The target was a bacterial PTS EIIA type-2 domain-containing protein.

Target sequence: MRLSNIIKEKAILLEMQSKKKDEALSEMVNYLKKQKLVNHEKEIIEKLLQRESLGSTALGDGIAIPHCKTKGIKNPVLLVGIARNGVEFEAPDGQPVKVFFLLITSPEDPSLNLQILALIAQLVKKSPGLKSRLLGAGDAQEVLEIIREQEEKA

Starting minibinder sequence: SEAERMLDELARVLRDLARSGNNNRIMMKSIGYIIYDEMRDAEEGISLREAARLFERIKRESPDAEEFLDNLIRYIRSLM

Predicted starting complex, target first:
């Protein structure tokens, strides 16, 4: 299983405008709705906020992996969001988040959910220059290519 | 039991994760919390004591994951 096969080109949001957590989650989910990748955007935003209230999904070093489960999802939806201005996301190292991996999954397949989250974490750990490369990407295809290249090196 | 199977899967995922790349302490702790919370949300019967015991056992079996599992075990114990 590879992240580059899960991430659809239209699920890449190159220039996020939000500066705070709630705005950023809404922006990403509304984008997915506009791309017809999700329905029930208000429920999804609420579930993402509920998960964040248990503890930030920021990993440090400008990267976060917000996630939730909703019954209306049959296949995982994974968004890559680029926020060059940075988003205040309550990160454990105090840094703003500039790269988001937003994951929406079905509650009916918890093993798959764990596997995808682990793949994201592995990608981030193995790719110390990943954030900088993604921030420099000029289009969605370049974002996908960067991710594919880093996965192939693993 | 079902709880034991999910803990074994979590431990396998965490072991693989610890072996891959940089072991920055803040990042590994945050990753561990997210993965554990996702598993716990999926299987409500898992106790903190059972999770700690399982991770202690896996740490003894996997010296290359020792630092990562130590941080996670310390977190679990702080919740107890």
């Amino acid at each position: 299983m590879r992240l580059s096969n899960i991430i659809k080109e239209k699920a890449i949001l190159l220039e996020m405008q939000s500066k705070k957590k709630d705005e950023a989650l809404s922006e990403m989910v509304n984008y997915l709705k506009k791309q017809k990748l999700v329905n029930h955007e208000k429920e999804i935003i609420e579930k993402l906020l509920q998960r964040e209230s248990l503890g930030s999904t920021a990993l440090g070093d400008g990267i976060a992996i917000p996630h939730c489960k909703t019954k209306g999802i049959k296949n995982p939806v994974l968004l890559v969001g680029i926020a060059r201005n940075g988003v205040e996301f309550e990160a454990p190292d105090g840094q703003p988040v500039k790269v988001f991996f937003l994951l929406i999954t079905s509650p009916e397949d918890p093993s798959l959910n764990l596997q995808i989250l682990a793949l994201i974490a592995q990608l981030v750990k193995k790719s110390p220059g990943l954030k900088s490369r993604l921030l420099g990407a000029g289009d969605a295809q370049e974002v996908l290519e960067i991710i594919r290249e880093q996965e192939e090196k693993a | 039991s079902e709880a034991e199977r999910m803990l074994d899967e979590l431990a396998r995922v965490l072991r693989d994760l610890a072996r891959s790349g940089n072991n920055n302490r803040i990042m590994m702790k945050s990753i561990g919390y997210i993965i554990y919370d996702e598993m716990r949300d999926a299987e409500e019967g898992i106790s903190l004591r059972e999770a700690a015991r399982l991770f202690e056992r896996i740490k003894r079996e996997s010296p290359d994951a020792e630092e990562f599992l130590d941080n996670l075990i310390r977190y679990i114990r702080s919740l107890m």

All structures and outcomes described here are computed predictions, and none was checked by experiment.

Round 1 put aspartate in place of the binder's Glu9 and glutamine in place of its Glu38, and predicted binding was reduced. The starting design therefore remained the template, the best design so far and the basis for further mutations. Glu9, on helix 1, had only grazed the target, whereas Glu38, on helix 2, had formed a salt bridge with target Lys69 and rested against Leu114 and Leu117. Losing that charge was a plausible cause, but the variant could not be placed reliably.

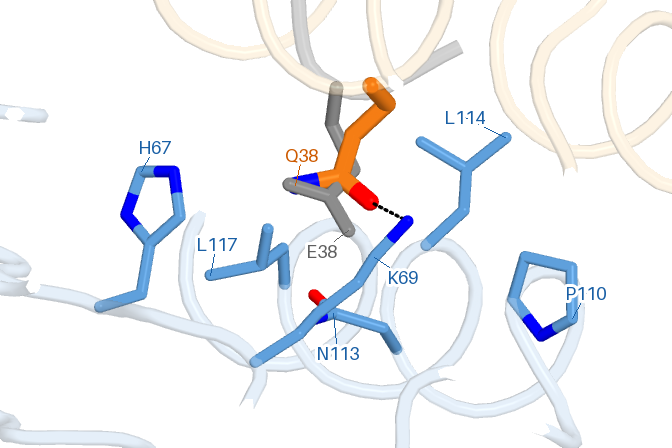
Glutamine (new side chain, orange) in place of Glu38 (old side chain, gray), with target residues including Lys69, Leu114 and Leu117 in blue. Throughout, dashed lines are the polar contacts of just the one model drawn; a bond that most other predictions lack is treated as absent in the text.

In round 2, histidine in place of Ser20 and glutamine in place of Ile31 scored far below the template. Ser20, in the loop after helix 1, had hydrogen-bonded through its backbone to target Lys125. Ile31, on helix 2, had lain against target Leu59, Ala121 and Lys125. No dependable pose emerged, though a polar amide would probably suit that largely nonpolar patch poorly.

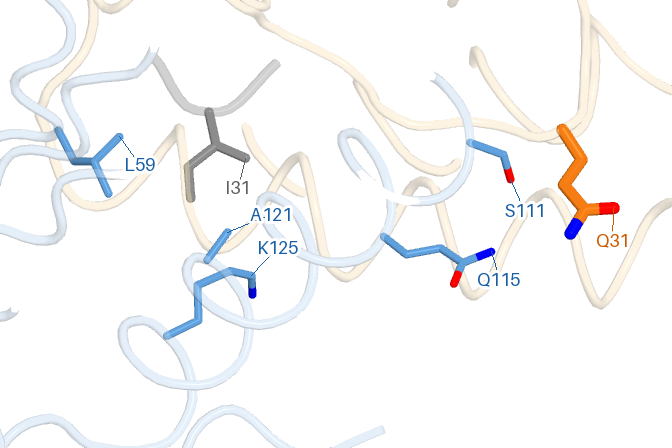
Glutamine in place of Ile31, laid onto the earlier pose, with target Leu59, Ala121 and Lys125.

Round 3, with glycine in place of both Ala11 and Asn23, was inferior by the score. Ala11 on helix 1 had made no lasting contact, while Asn23 in the loop had hydrogen-bonded to target Lys125. Glycine has no side chain and loosens the backbone, so either mutation might have contributed; the new pose was uncertain.

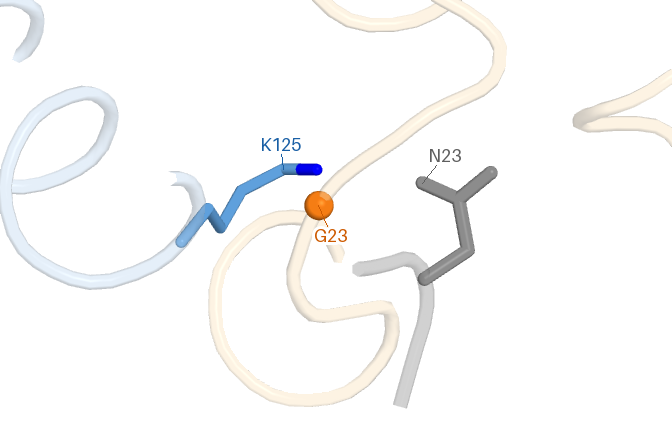
Glycine in place of Asn23, laid onto the earlier pose, with target Lys125.

Proline in place of Asp37, in round 4, was predicted to be severely damaging. Asp37 had only brushed target Arg51, yet the variant had no convincing pose. Proline lacks the backbone hydrogen that a helix uses for bonding, so it probably distorted helix 2, which carried much of the interface.

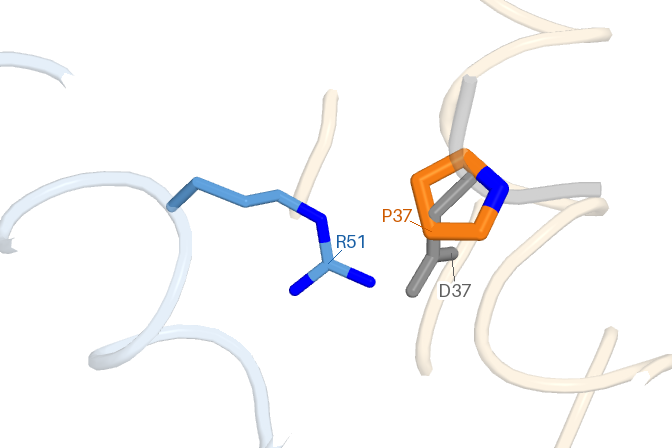
Proline in place of Asp37, with target Arg51.

Round 5 introduced tryptophan in place of Met6 and tyrosine in place of Val13, and the variant was predicted to bind much worse. On helix 1, Met6 had skimmed target Pro110 and Leu114, and Val13 had sat against target Ala118. The large rings may not have fitted, but without a trustworthy pose neither could be singled out.

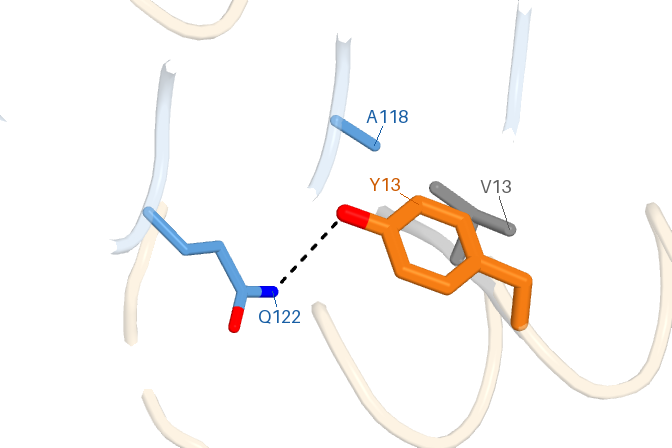
Tyrosine in place of Val13, with target Ala118 and Gln122.

Round 6 put leucine in place of Ile35, and predicted binding was greatly improved. From helix 2, isoleucine had touched target Leu114 and Leu117; leucine kept both and also reached Ala118. The two side chains are the same size, but leucine branches farther from the backbone and favors helices more, which may have let it fit this hydrophobic surface better. The variant became the template.

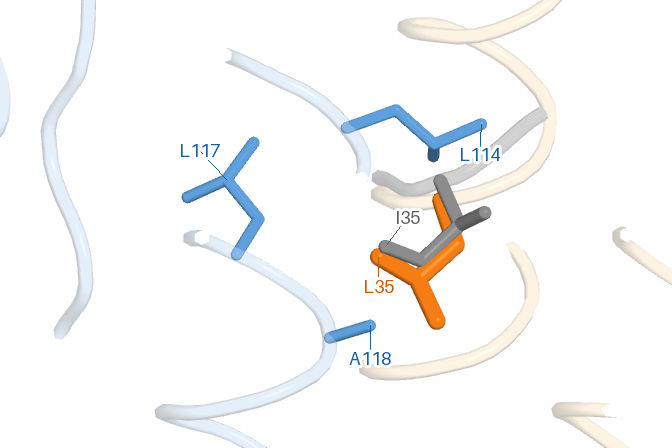
Leucine in place of Ile35, with target Leu114, Leu117 and Ala118.

In round 7, serine in place of Ala42 was predicted to be tolerated, scoring about level with the template. At the end of helix 2, serine preserved the contact with target Pro110 and added a hydrogen bond to Lys69. Such a bond can yield little when it merely replaces bonds to water. The template kept alanine.

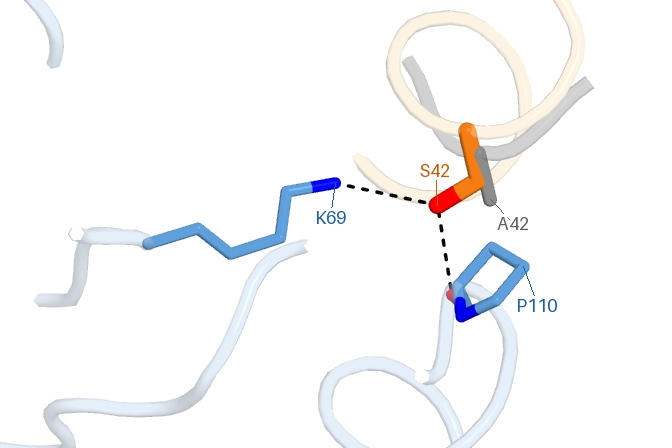
Serine in place of Ala42, with target Lys69 and Pro110.

Round 8 combined glutamine in place of Leu17 with glutamate in place of both Ala18 and Met28, and scored far below the template. On helix 1, Leu17 had leaned on target Ala121, Gln122 and Lys125, and Ala18 had grazed Lys125; neither replacement held a contact. Glu28 on helix 2 formed a salt bridge with that lysine, as did binder Glu66 and Asp70, but the pose shifted and loop hydrogen bonds disappeared. The new charge pairs apparently could not make up for these losses.

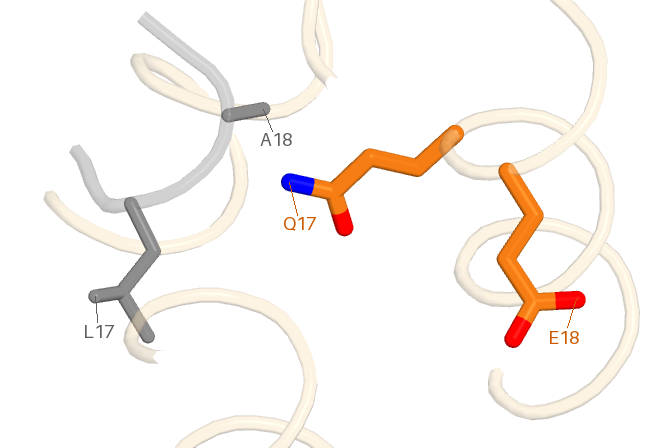
Glutamine in place of Leu17 and glutamate in place of Ala18, with the old binder laid onto the new pose.

Phenylalanine in place of Met39 and glutamate in place of Asp64 made the round 9 variant far superior by the score. Phe39 on helix 2 lay against target Leu114, as methionine had, while loop position 64 had no steady contact with either side chain. Binder Met27 and Ile31 picked up contacts with target Lys125. A rigid ring covering the leucine seemed the likelier explanation, although the mutations were not tested separately. Both entered the template.

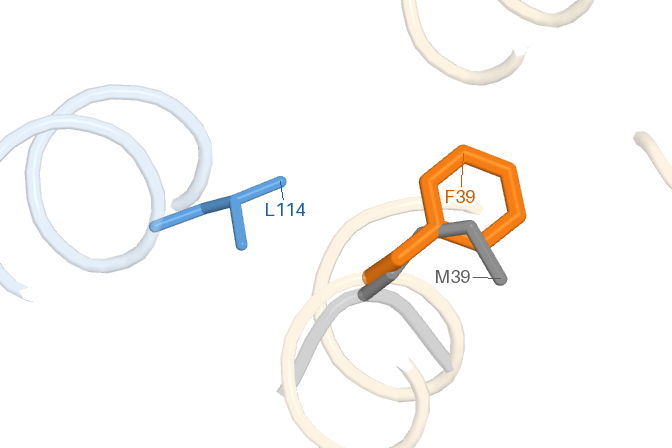
Phenylalanine in place of Met39, with target Leu114.

Round 10 put glutamate in place of Arg49, and predicted binding was essentially unchanged. Neither side chain at this helix 3 position engaged the target, which probably explained why reversing the charge mattered so little. The mutation was not kept.

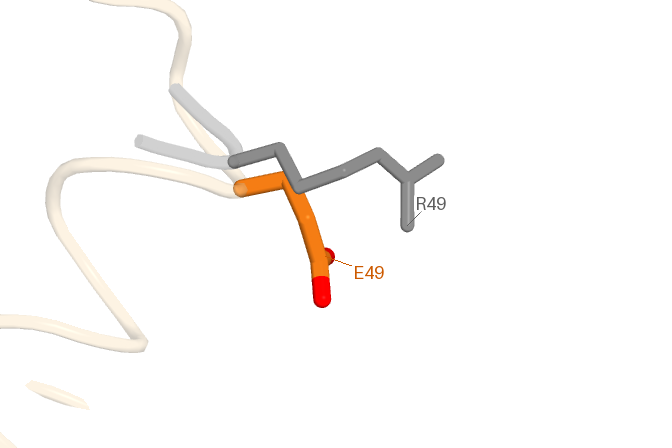
Glutamate in place of Arg49, with no target residue close enough to draw.

In round 11, valine in place of Gly32 and phenylalanine in place of Glu43 were predicted to be strongly damaging. Phe43, just past helix 2, made only a glancing contact with target Ser111, and position 32 stayed off the target. Binder Asn22 lost its bond to the backbone of target Lys125, and binder Ile31 lost touch with that lysine. Added bulk at position 32 might have disturbed helix 2, but the contacts did not settle the cause.

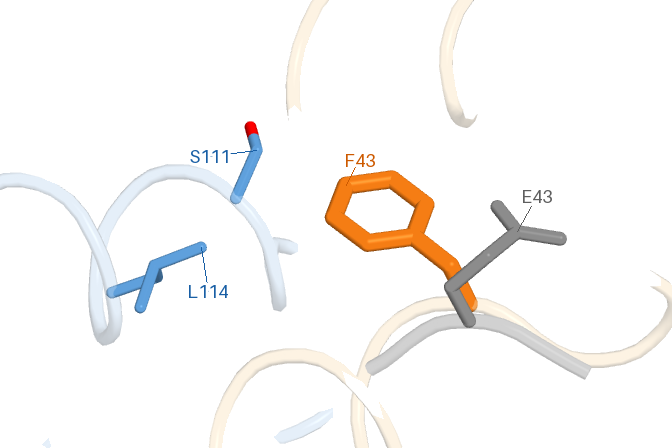
Phenylalanine in place of Glu43, with target Ser111 and Leu114.

Round 12 paired glycine in place of Asn23 with glutamine in place of Ser30, and scored below the template. On helix 2, Gln30 retained serine's contact with target Leu59, reached Pro92 and hydrogen-bonded to the backbone of Ser56 and Ala58. Asn23 had no stable contact in this template, but its neighbor Asn22 lost its backbone bonds to target Lys125. A more flexible loop may have outweighed anything the glutamine offered.

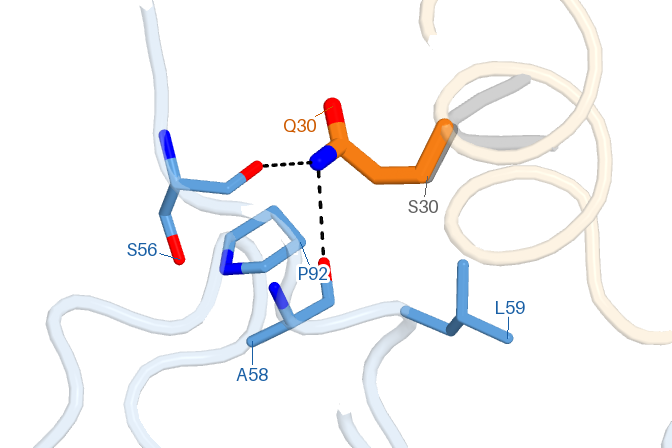
Glutamine in place of Ser30, with target Ser56, Ala58, Leu59 and Pro92.

With proline in place of Ser30, glycine in place of Ala42 and aspartate in place of Glu64, predicted binding was sharply reduced in round 13. Ser30 and Ala42 had touched target Leu59 and Pro110, respectively, while Glu64 lay outside the interface. The variant could not be positioned with confidence. Proline and glycine both tend to destabilize helices, making a weakened helix 2 a reasonable suspect.

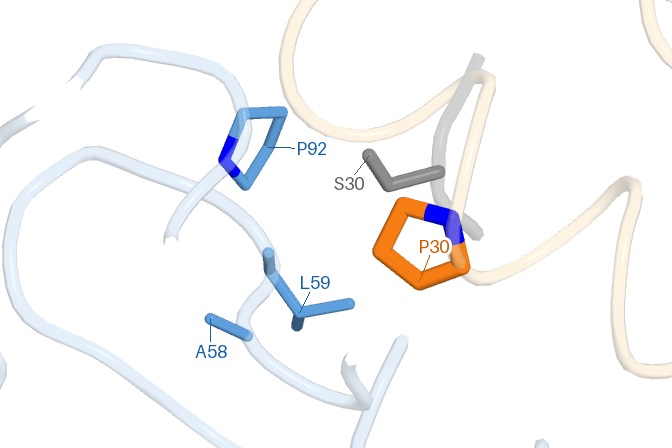
Proline in place of Ser30, laid onto the earlier pose, with target Ala58, Leu59 and Pro92.

Round 14 tried leucine in place of Met27, and the variant was predicted to bind far worse. Near the start of helix 2, methionine had reached target Val124 and Lys125. Leucine met Ala121 instead, and the binder adopted a different pose. This lone mutation suggested that hydrophobicity was not enough here, and that methionine's length and flexibility mattered.

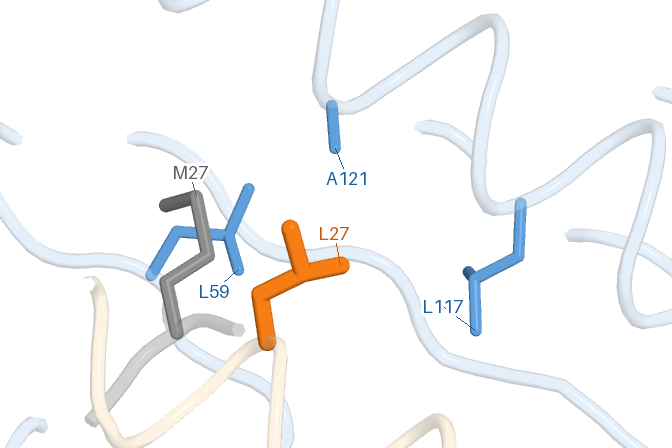
Leucine in place of Met27, with the old binder laid onto the new pose and target Leu59, Leu117 and Ala121 drawn.

Round 15 brought isoleucine in place of Leu35, threonine in place of Asp37 and valine in place of Ile73, a combination far inferior by the score. Ile35 kept target Leu114 but lost Leu117 and Ala118. Thr37 only skimmed target Lys69, and position 73 on helix 4 stayed out of contact. The pose shifted, taking binder Leu17 off target Ala121. The result agreed with round 6, although the other mutations may have added to the cost.

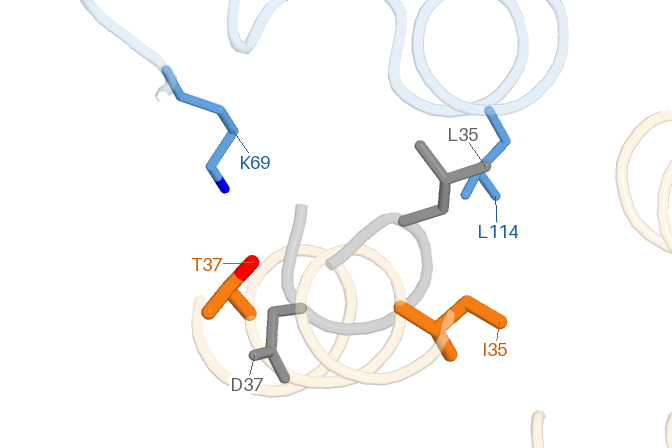
Isoleucine in place of Leu35 and threonine in place of Asp37, with the old binder laid onto the new pose and target Lys69 and Leu114 drawn.

Glutamate in place of Asp16 and methionine in place of Asn22, in round 16, scored far below the template. Asp16 on helix 1 had formed a salt bridge with target Lys126, which glutamate did not maintain despite its identical charge. In the loop, Asn22's backbone bonds to target Lys125 gave way to a faint contact, and the pose moved. Asparagine readily adopts unusual backbone angles, so it may have shaped the loop for those bonds.

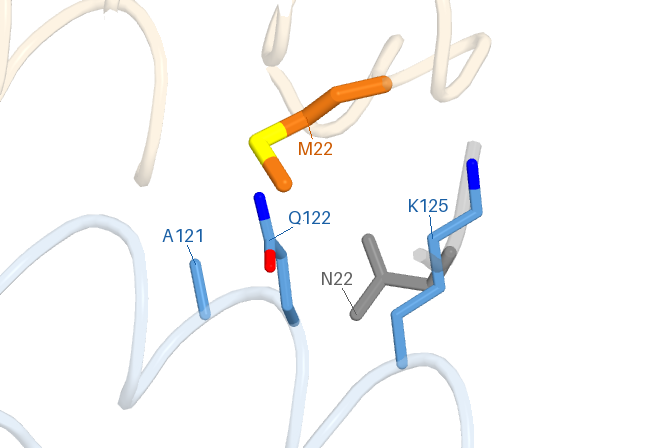
Methionine in place of Asn22, with the old binder laid onto the new pose and target Ala121, Gln122 and Lys125 drawn.

In round 17, glutamine in place of Ser30, serine in place of Ala42 and phenylalanine in place of Glu43 were together predicted to be advantageous. Gln30 again bonded to the backbone of target Ser56 and Ala58, and Ser42 to target Lys69. Where Glu43 had made no lasting contact, Phe43 settled against target Pro110 and Ser111. Helix 1 also gained contacts, though the loop after it lost some backbone bonds. Each mutation had appeared before in a variant that brought no gain, so none could be credited alone. All three joined the template.

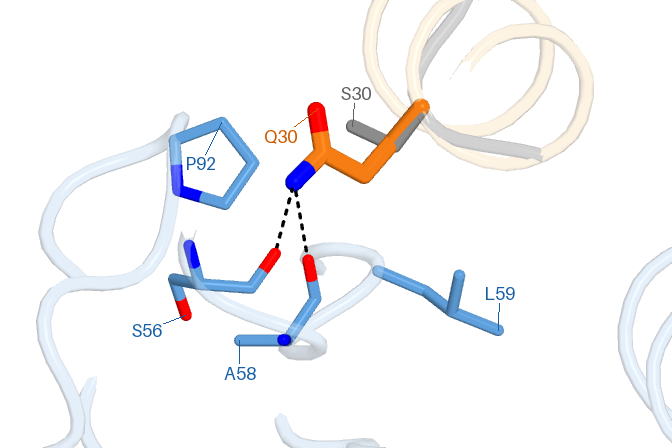
Glutamine in place of Ser30, with target Ser56, Ala58, Leu59 and Pro92.

Round 18 put aspartate in place of Glu9 and isoleucine in place of Asp16, and predicted binding was reduced. On helix 1, the shorter Asp9 lost a marginal contact with target Gln115, and uncharged Ile16 gave up the salt bridge to target Lys126. The missing bridge seemed the likelier cause, though it was not isolated. Neither mutation was kept.

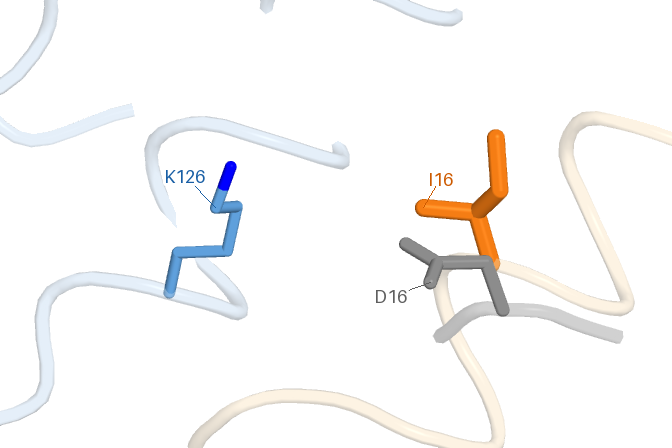
Isoleucine in place of Asp16, with target Lys126.

The best design overall came from round 17 and carried Gln30, Leu35, Phe39, Ser42, Phe43 and Glu64. It scored far above the starting design, and its interface was predicted with confidence.

Final sequence: SEAERMLDELARVLRDLARSGNNNRIMMKQIGYILYDEFRDSFEGISLREAARLFERIKRESPEAEEFLDNLIRYIRSLM

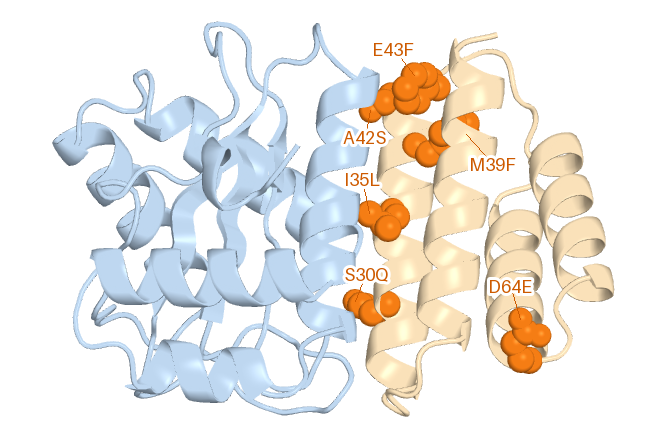
The final complex, with the target pale blue, the binder pale orange and side chains that differ from the start as orange spheres.

The predictions favored a binder whose helix 2 laid well-fitted hydrophobic side chains along the target. The clearest evidence was for leucine at position 35, against target Leu117 and Ala118, and methionine at 27, against target Val124 and Lys125. Combined mutations also supported phenylalanine at 39 over target Leu114, isoleucine at 31 by target Leu59 and Ala121, and leucine at 17 on helix 1, beside target Lys125.

Around that core, the favored design set acidic Glu38 and Asp41 against target Lys69, and Asp16 against target Lys126, while its loop held target Lys125 through Ser20 and Asn22. Hydrogen-bonding Gln30 and Ser42 and aromatic Phe43 were favored as a group. The predictions argued against proline in helix 2 and, less directly, against polar residues at 17 and 31, large rings at 6 and 13, added bulk at 32, and replacing the loop asparagines at 22 and 23.